# Designing a minibinder against the ribonuclease P protein component from Clostridia

Target sequence: MKATAISENHLYKKAYAKGQKAFGRHIVVYVLTDYHAARLARANPLKKKINRIGLAVSKKMGGAVVRSRIKRIIRAAYRKLETENEIKKGFLVVIAAKQSAAAVKSGDIYDDLLYAFGKLKMICPGEQK

Starting binder, the first reference: GNDDDEDDKISEEEMIAMVAFFVTLAKDGMSEDELSFLIAEIAGSVSQAKKIKKGVKEALAAQ

Predicted structure:
């Protein structure tokens, strides 16, 4: 199996091309199509697609209090992004903090998210600045 | 479970994509504990989460 994983490098390259990431100054956003949600939507078209959001804050950034604060400002920024924009649904989304996130405010994270989601084409047209 | 049913076979390309997704996160510095937590939160079931974790562990060990 380990040799098979190496010999399947072209499959991993295609998978990486389907999953995308974008860099902000203080966070990285990773997205992947949620194929499980797509199957459920085909089986029952009345079900609405959602995004599955994960937040990642490394232990390197500090203790539990520091990491909890970073998660809190990311969640606040993401709520604002959803409120002010129409975000595409049906994706797995991970927002990972860079080390510099410990020193910034929710508004700085919002600017990063807006930029990253725009680069990933995750913002629906029609409500741009 | 069943290798040929919707848990495993239908998900093969999707499983590879999800494994690659989390391997990218690991290579970008995410810890095993954080990966485990995210996989559990994002996977659609405990069975899928276990398969993804196994695949990520195997892919990282092959490096």

All structures and outcomes here were computed, so each statement about binding is a prediction from a modelled interface, not a measurement.

## 1. Phe21Asp

Replacing binder Phe21 with aspartate made predicted binding much weaker. In the reference, this ring in helix 1 lay against Tyr30, Val31, Leu32 and Val94 on the target's β-sheet. The mutant could not be placed reliably on the target, probably because a short, charged side chain is costly to bury on a hydrophobic surface.

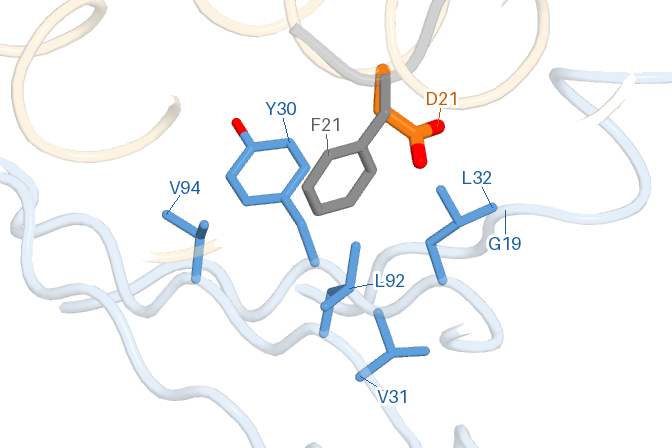
Phe21Asp overlaid on the reference pose near target Tyr30, Val31, Leu32 and Val94, with the old side chain gray, the new one orange and target residues blue. Throughout, dashed lines are the polar contacts of just the one model drawn; a bond that most other predictions lack is treated as absent in the text.

## 2. Phe21Met

Methionine at the same position was predicted to be severely damaging. The model again found no convincing arrangement for the complex. Methionine is nonpolar, so hydrophobicity alone seemed insufficient: a flexible chain may not cover the sheet as a broad, rigid ring does.

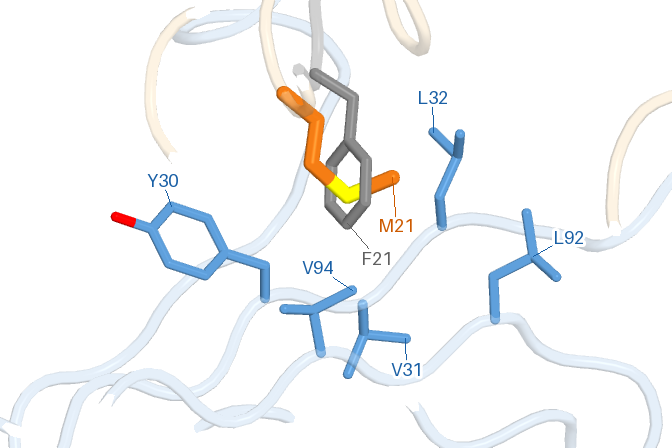
Phe21Met beside target Tyr30, Val31, Leu32, Leu92 and Val94.

## 3. Glu6Tyr, Leu25Lys, Glu34Gln and Ala62Leu

With these four changes, predicted binding was far weaker. Binder Glu6 and Ala62 had only grazed the target, whereas Leu25 in helix 1 had rested on target Tyr30 and Val94, and Glu34 in helix 2 had hydrogen-bonded to the backbone of target Ser58. No reliable pose remained. Placing lysine's charge on a nonpolar patch was a plausible cause, although no change was tested alone.

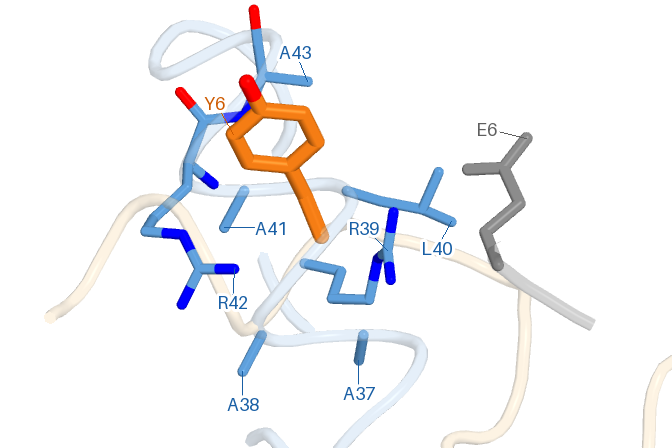
Glu6Tyr overlaid on the reference pose near target residues Ala37 to Ala43, including Arg39.

## 4. Leu25Val

Shortening binder Leu25 to valine greatly weakened predicted binding and left the binder's placement uncertain. Valine preserved the nonpolar character but, with one carbon fewer, may have failed to fill the space against target Tyr30 and Val94.

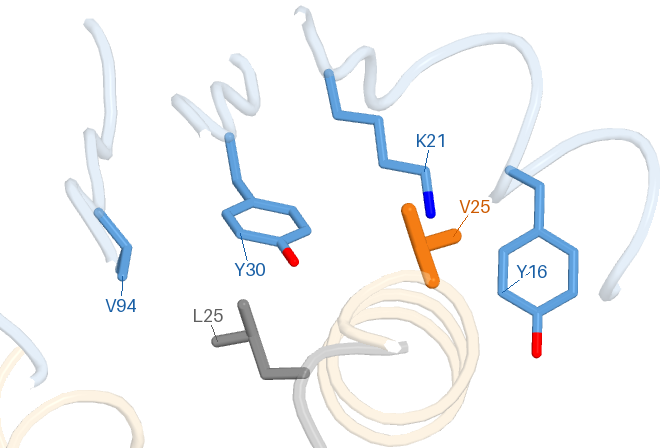
Leu25Val overlaid on the reference pose near target Tyr30 and Val94.

## 5. Thr24Phe, Leu25Tyr, Asp28Thr and Leu38Phe

This combination was predicted to be highly damaging, and it yielded no dependable complex. Binder Thr24, Leu25 and Asp28 had all met target Tyr30, with Asp28 also forming a salt bridge to target Lys21. Binder Leu38, in helix 2, had covered target Gly54 and Ala56. Three new rings may have crowded the interface while threonine removed the charge pair, but these effects could not be separated.

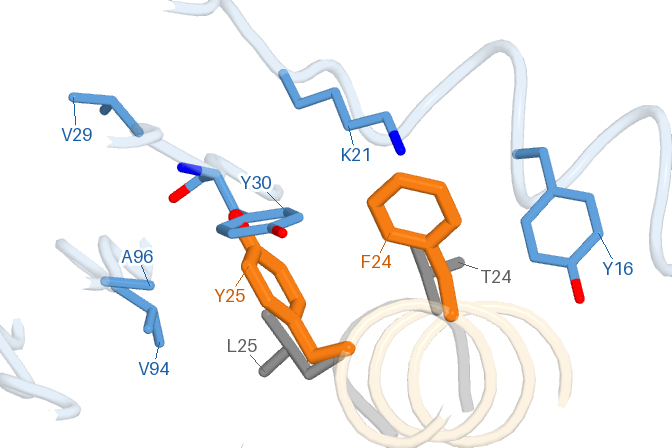
Thr24Phe and Leu25Tyr overlaid on the reference pose near target Tyr16, Lys21, Tyr30 and Val94.

## 6. Glu6Gln

Predicted binding was essentially unchanged by Glu6Gln, and the reference stayed. The glutamate, in the binder's N-terminal loop, had brushed target Arg39; glutamine made no lasting contact. Binder Glu14 formed a salt bridge with that arginine in the mutant, perhaps offsetting any small loss.

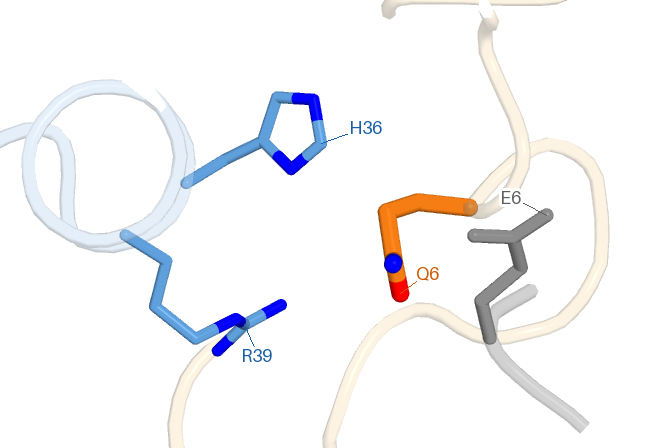
Glu6Gln near target His36 and Arg39, with the reference overlaid on the mutant's pose.

## 7. Phe21Gly

Removing the side chain of binder Phe21 left predicted binding far weaker, with no trustworthy pose. Glycine offered nothing to cover the patch around target Leu32 and Val94, and it also tends to destabilize helices. All three replacements thus pointed to a need for the ring.

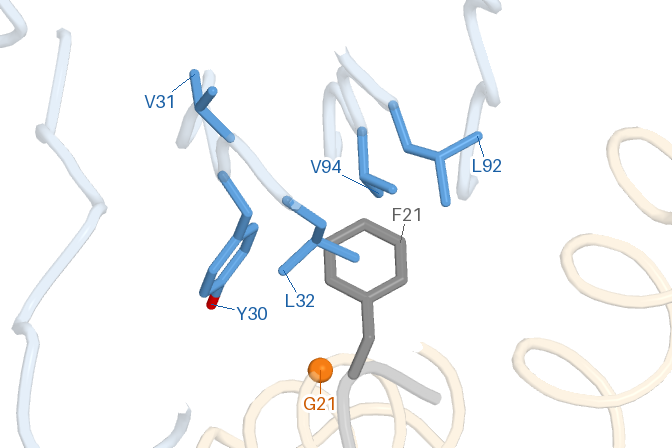
Phe21Gly beside target Tyr30, Val31, Leu32, Leu92 and Val94.

## 8. Ile10Val

The Ile10Val change was predicted to be tolerated but was not adopted. Neither side chain at this binder loop position held a contact with the target, so losing a carbon presumably cost the interface little.

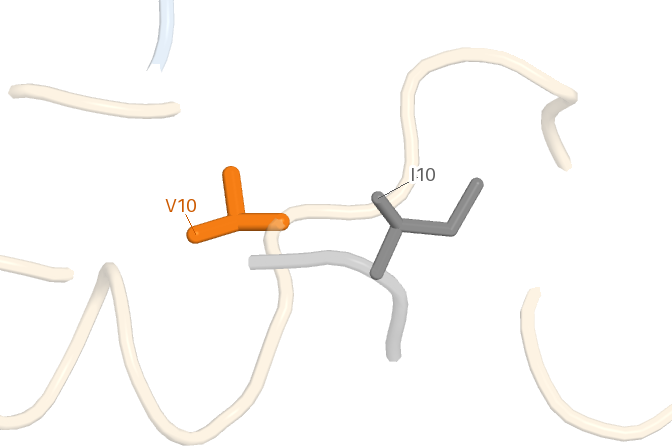
Ile10Val, with the reference overlaid on the mutant's pose and no target residue near enough to draw.

## 9. Ala20Met

Methionine in place of binder Ala20 left predicted binding about the same, and alanine was retained. The small helix 1 side chain had touched target Tyr16, while the longer one found no consistent partner. Extra nonpolar bulk apparently offered little without a surface to settle against.

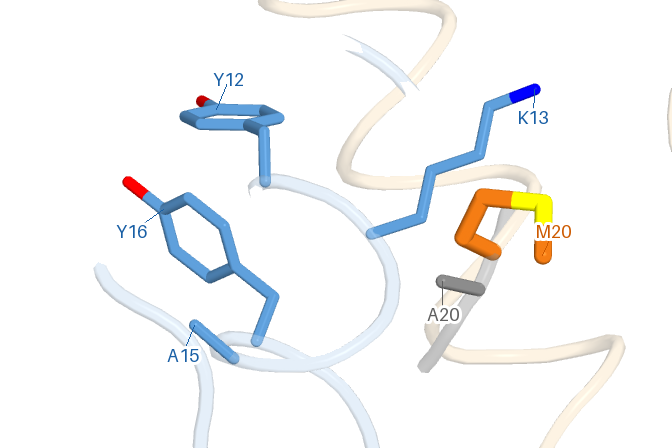
Ala20Met near target Tyr12, Lys13, Ala15 and Tyr16.

## 10. Ile42Phe

Predicted binding was stronger with Ile42Phe, and this mutant became the reference. Isoleucine, in binder helix 2, had reached only target Leu92. Phenylalanine lay against target Arg52, Ile53, Leu92 and Val94, and the residue made a backbone hydrogen bond with Arg52. The ring probably helped by spanning neighboring strands and covering more of the sheet.

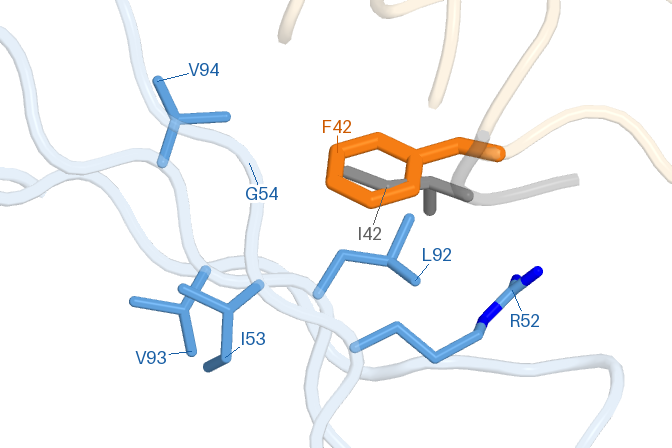
Ile42Phe beside target Arg52, Ile53, Leu92 and Val94.

## 11. Leu25Ile

Exchanging binder Leu25 for isoleucine was predicted to be neutral, so leucine stayed. Contacts with target Tyr30 and Val94 persisted, although binder Glu34 lost a hydrogen bond to the backbone of target Val57. Isoleucine branches like valine but matches leucine in size, suggesting that volume mattered more than branching. The comparison was imperfect because valine had been tested without binder Phe42.

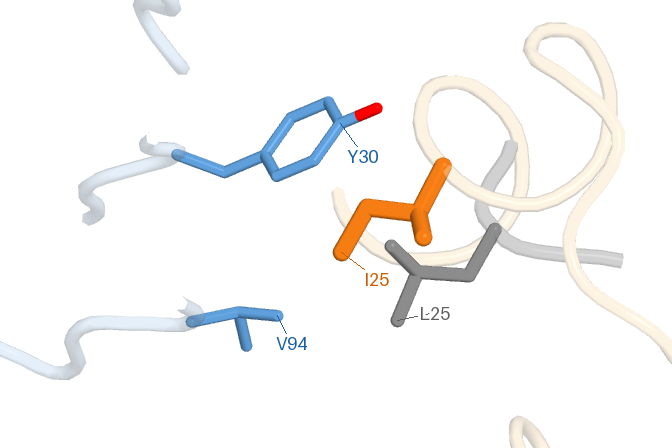
Leu25Ile beside target Tyr30 and Val94.

## 12. Phe42Pro

Proline at binder position 42 was predicted to be very damaging. The ring's contacts and the hydrogen bond with target Arg52 disappeared, and the binder shifted so that proline met target Asp34. Binder Phe21 and Phe22 gained contact with target Leu92, while binder Glu34 lost its bond to target Val57. Proline lacks both a broad ring and a backbone NH, so it probably reduced coverage and distorted helix 2.

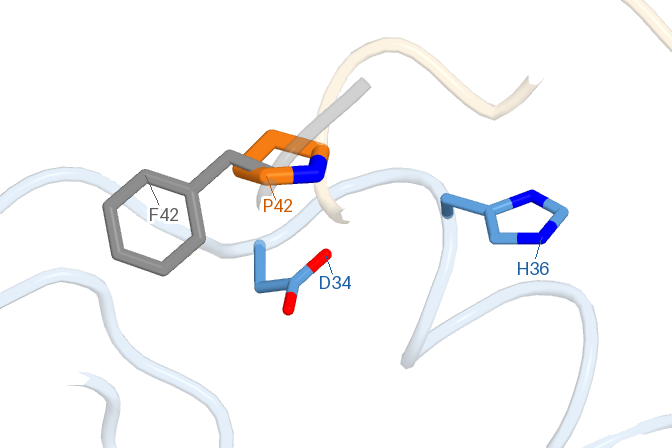
Phe42Pro near target Asp34 and His36, with the reference overlaid on the mutant's pose.

## 13. Ala59Val

The Ala59Val change was predicted to be advantageous and joined Phe42 in the reference. Alanine, in binder helix 3, had made no persistent contact, but valine reached target Ile6. Binder Ala20 also gained contact with target Tyr12. The added methyl groups likely extended the nonpolar interface toward the target's N-terminal region.

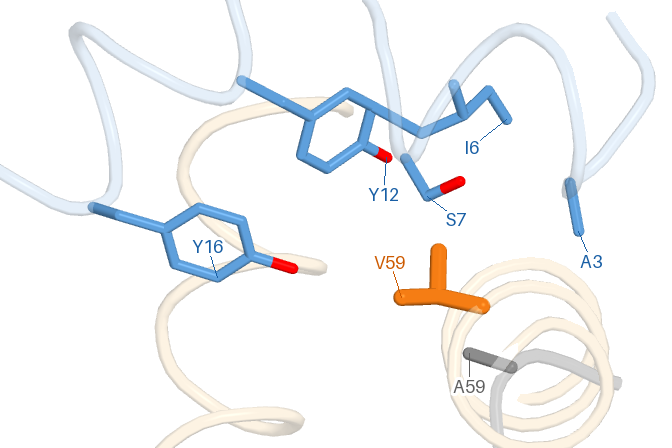
Ala59Val near target Ile6, Ser7, Tyr12 and Tyr16.

## 14. Lys9Gly, Leu25Met, Glu34Ile and Gly44Glu

Together these changes gave stronger predicted binding, and all four were carried forward. Binder loop positions 9 and 44 had previously held no target contact. Now Gly9 made a backbone hydrogen bond with target Arg39, while Glu44 formed a salt bridge with Arg39 and a hydrogen bond with target His36.

Binder Met25 kept leucine's contacts with target Tyr30 and Val94, and binder Ile34 traded a hydrogen bond with the target's Ser58 backbone for nonpolar contact with target Ala56. Elsewhere, binder Glu13 paired with target Lys18 and binder Phe21 reached target Leu92. Removing a positive charge and adding a negative one near Arg39 plausibly helped, but no single change could be credited.

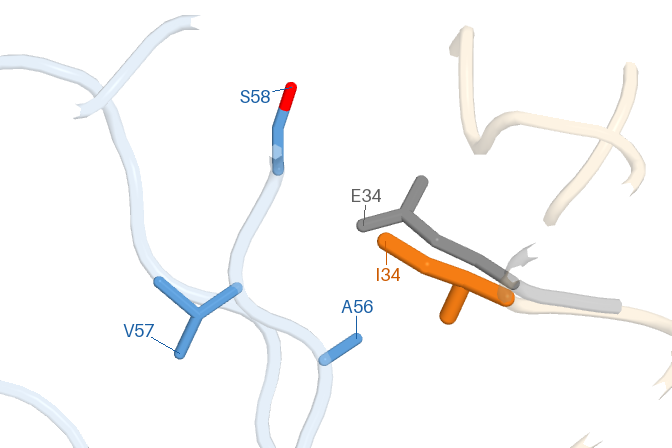
Glu34Ile beside target Ala56, Val57 and Ser58.

## 15. Ala17Ser

Serine at binder position 17 made no appreciable difference to predicted binding and was not kept. Alanine in helix 1 had sat against target Tyr35, whereas serine only skimmed target Ala15, Lys18, Leu32 and Tyr35. This partly polar site seemed to accept a hydroxyl without benefiting from it.

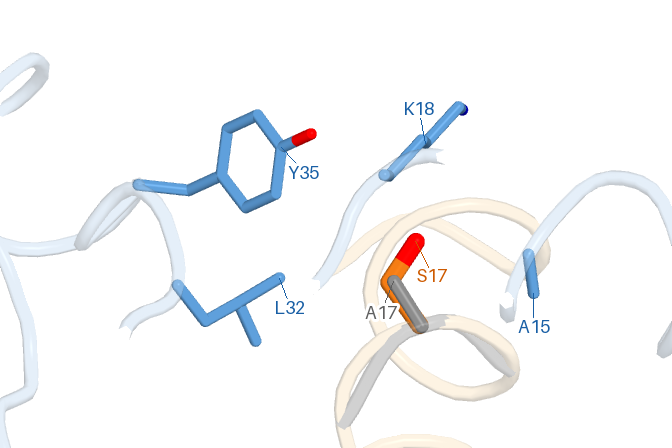
Ala17Ser near target Ala15, Lys18, Leu32 and Tyr35.

## 16. Glu14Leu, Ile16Leu, Lys27Ser and Glu44Asp

These four changes were predicted to be tolerated as a group, and the reference stood. In binder helix 1, Leu14 maintained contact with target Tyr35, and Ser27, like lysine, only grazed target Tyr16. Binder Leu16 added target Ile6, Asn9 and Tyr12 to the existing Leu11 contact.

The shorter binder Asp44 still touched target His36 but lost both the hydrogen bond to it and the salt bridge to Arg39. Binder Glu13 lost its pairing with target Lys18, while binder Asp33 gained one with target Lys59. Gains and losses may have cancelled.

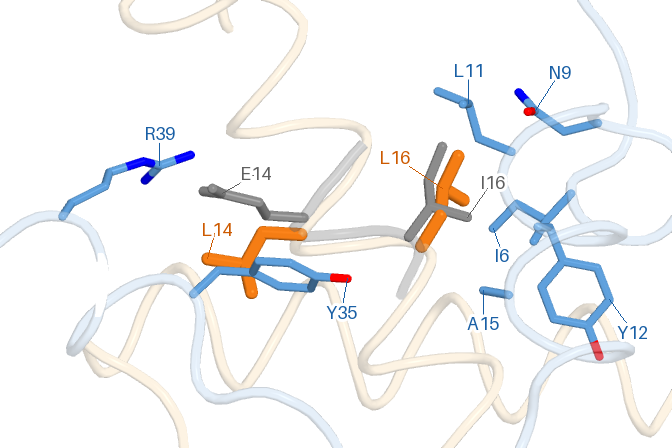
Ile16Leu and Glu14Leu near target Ile6, Asn9, Leu11, Tyr12, Tyr35 and Arg39.

## 17. Ala17Asp, Asp33Asn, Glu41Leu and Val59Ile

Predicted binding held roughly level in this mutant, which did not replace the reference. Binder Asp17 stayed against target Tyr35, adding a hydrogen bond to it and a salt bridge to target Lys18. Binder Ile59 touched target Ile6 and Ser7 as well as Tyr12, valine's partner in the current reference. In helix 2, binder position 33 remained unengaged and position 41 made only glancing contact. Binder Glu44 lost its hydrogen bond to target His36, but the contacts did not clearly explain why the additions brought no net gain.

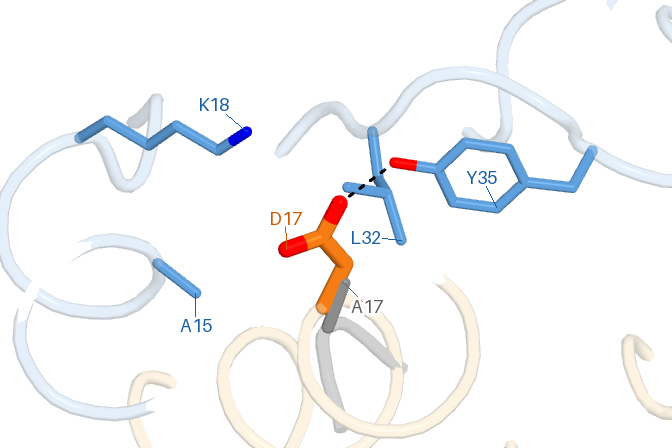
Ala17Asp near target Ala15, Lys18, Leu32 and Tyr35.

## 18. Asp28Pro

Changing binder Asp28 to proline sharply weakened predicted binding. Aspartate, at the end of helix 1, had formed a salt bridge with target Lys21 and a hydrogen bond with target Tyr30. The mutant had no credible pose. Proline could supply neither interaction and may also have disrupted the helix, so the carboxylate's own contribution remained uncertain.

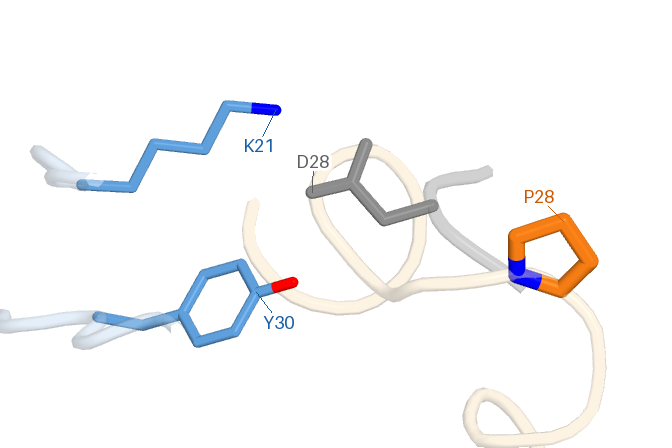
Asp28Pro overlaid on the reference pose near target Lys21 and Tyr30.

## The final design

The best design was mutant 14, carrying Lys9Gly, Leu25Met, Glu34Ile, Ile42Phe, Gly44Glu and Ala59Val. Its predicted binding was much stronger than that of the starting binder, and its interface was modelled with confidence.

Final sequence: GNDDDEDDGISEEEMIAMVAFFVTMAKDGMSEDILSFLIAEFAESVSQAKKIKKGVKEVLAAQ

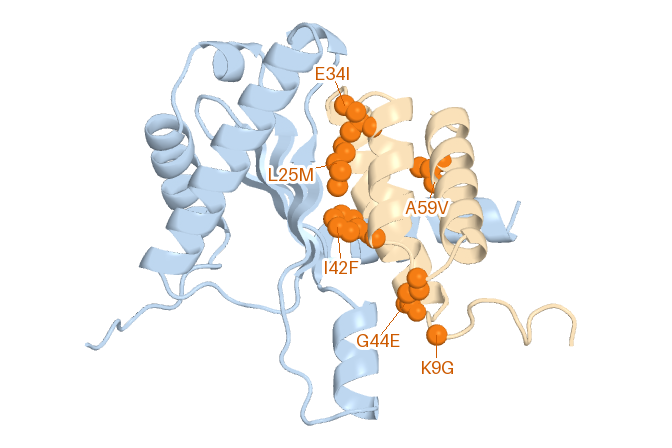
The final complex, with the target pale blue, the binder pale orange and side chains that differ from the start shown as orange spheres.

## What the target wants from a binder

The predictions favored nonpolar coverage of the target's sheet around Tyr30, Leu32, Leu92 and Val94, led by phenylalanines at binder positions 21 and 42. Binder position 25 suited a leucine-sized hydrophobic side chain such as leucine, isoleucine or methionine. Binder Met18, Met30, Ile34 and Leu38 completed this surface, though none was tested alone. Valine at binder position 59 usefully extended it toward target Ile6 and Tyr12.

Around that core, the favored design matched acidic side chains to basic ones: binder Asp28 with target Lys21, binder Glu44 with target Arg39, and binder Glu13 with target Lys14 and Lys18. Their individual value was less certain, and binder positions 6, 10, 17 and 20 tolerated the single changes tried.

The predictions argued against giving up the ring at binder position 21, shrinking position 25, or placing proline at 28 or 42. Lysine or tyrosine at 25, and several new rings at once, also warranted caution, although those appeared only in combined mutants.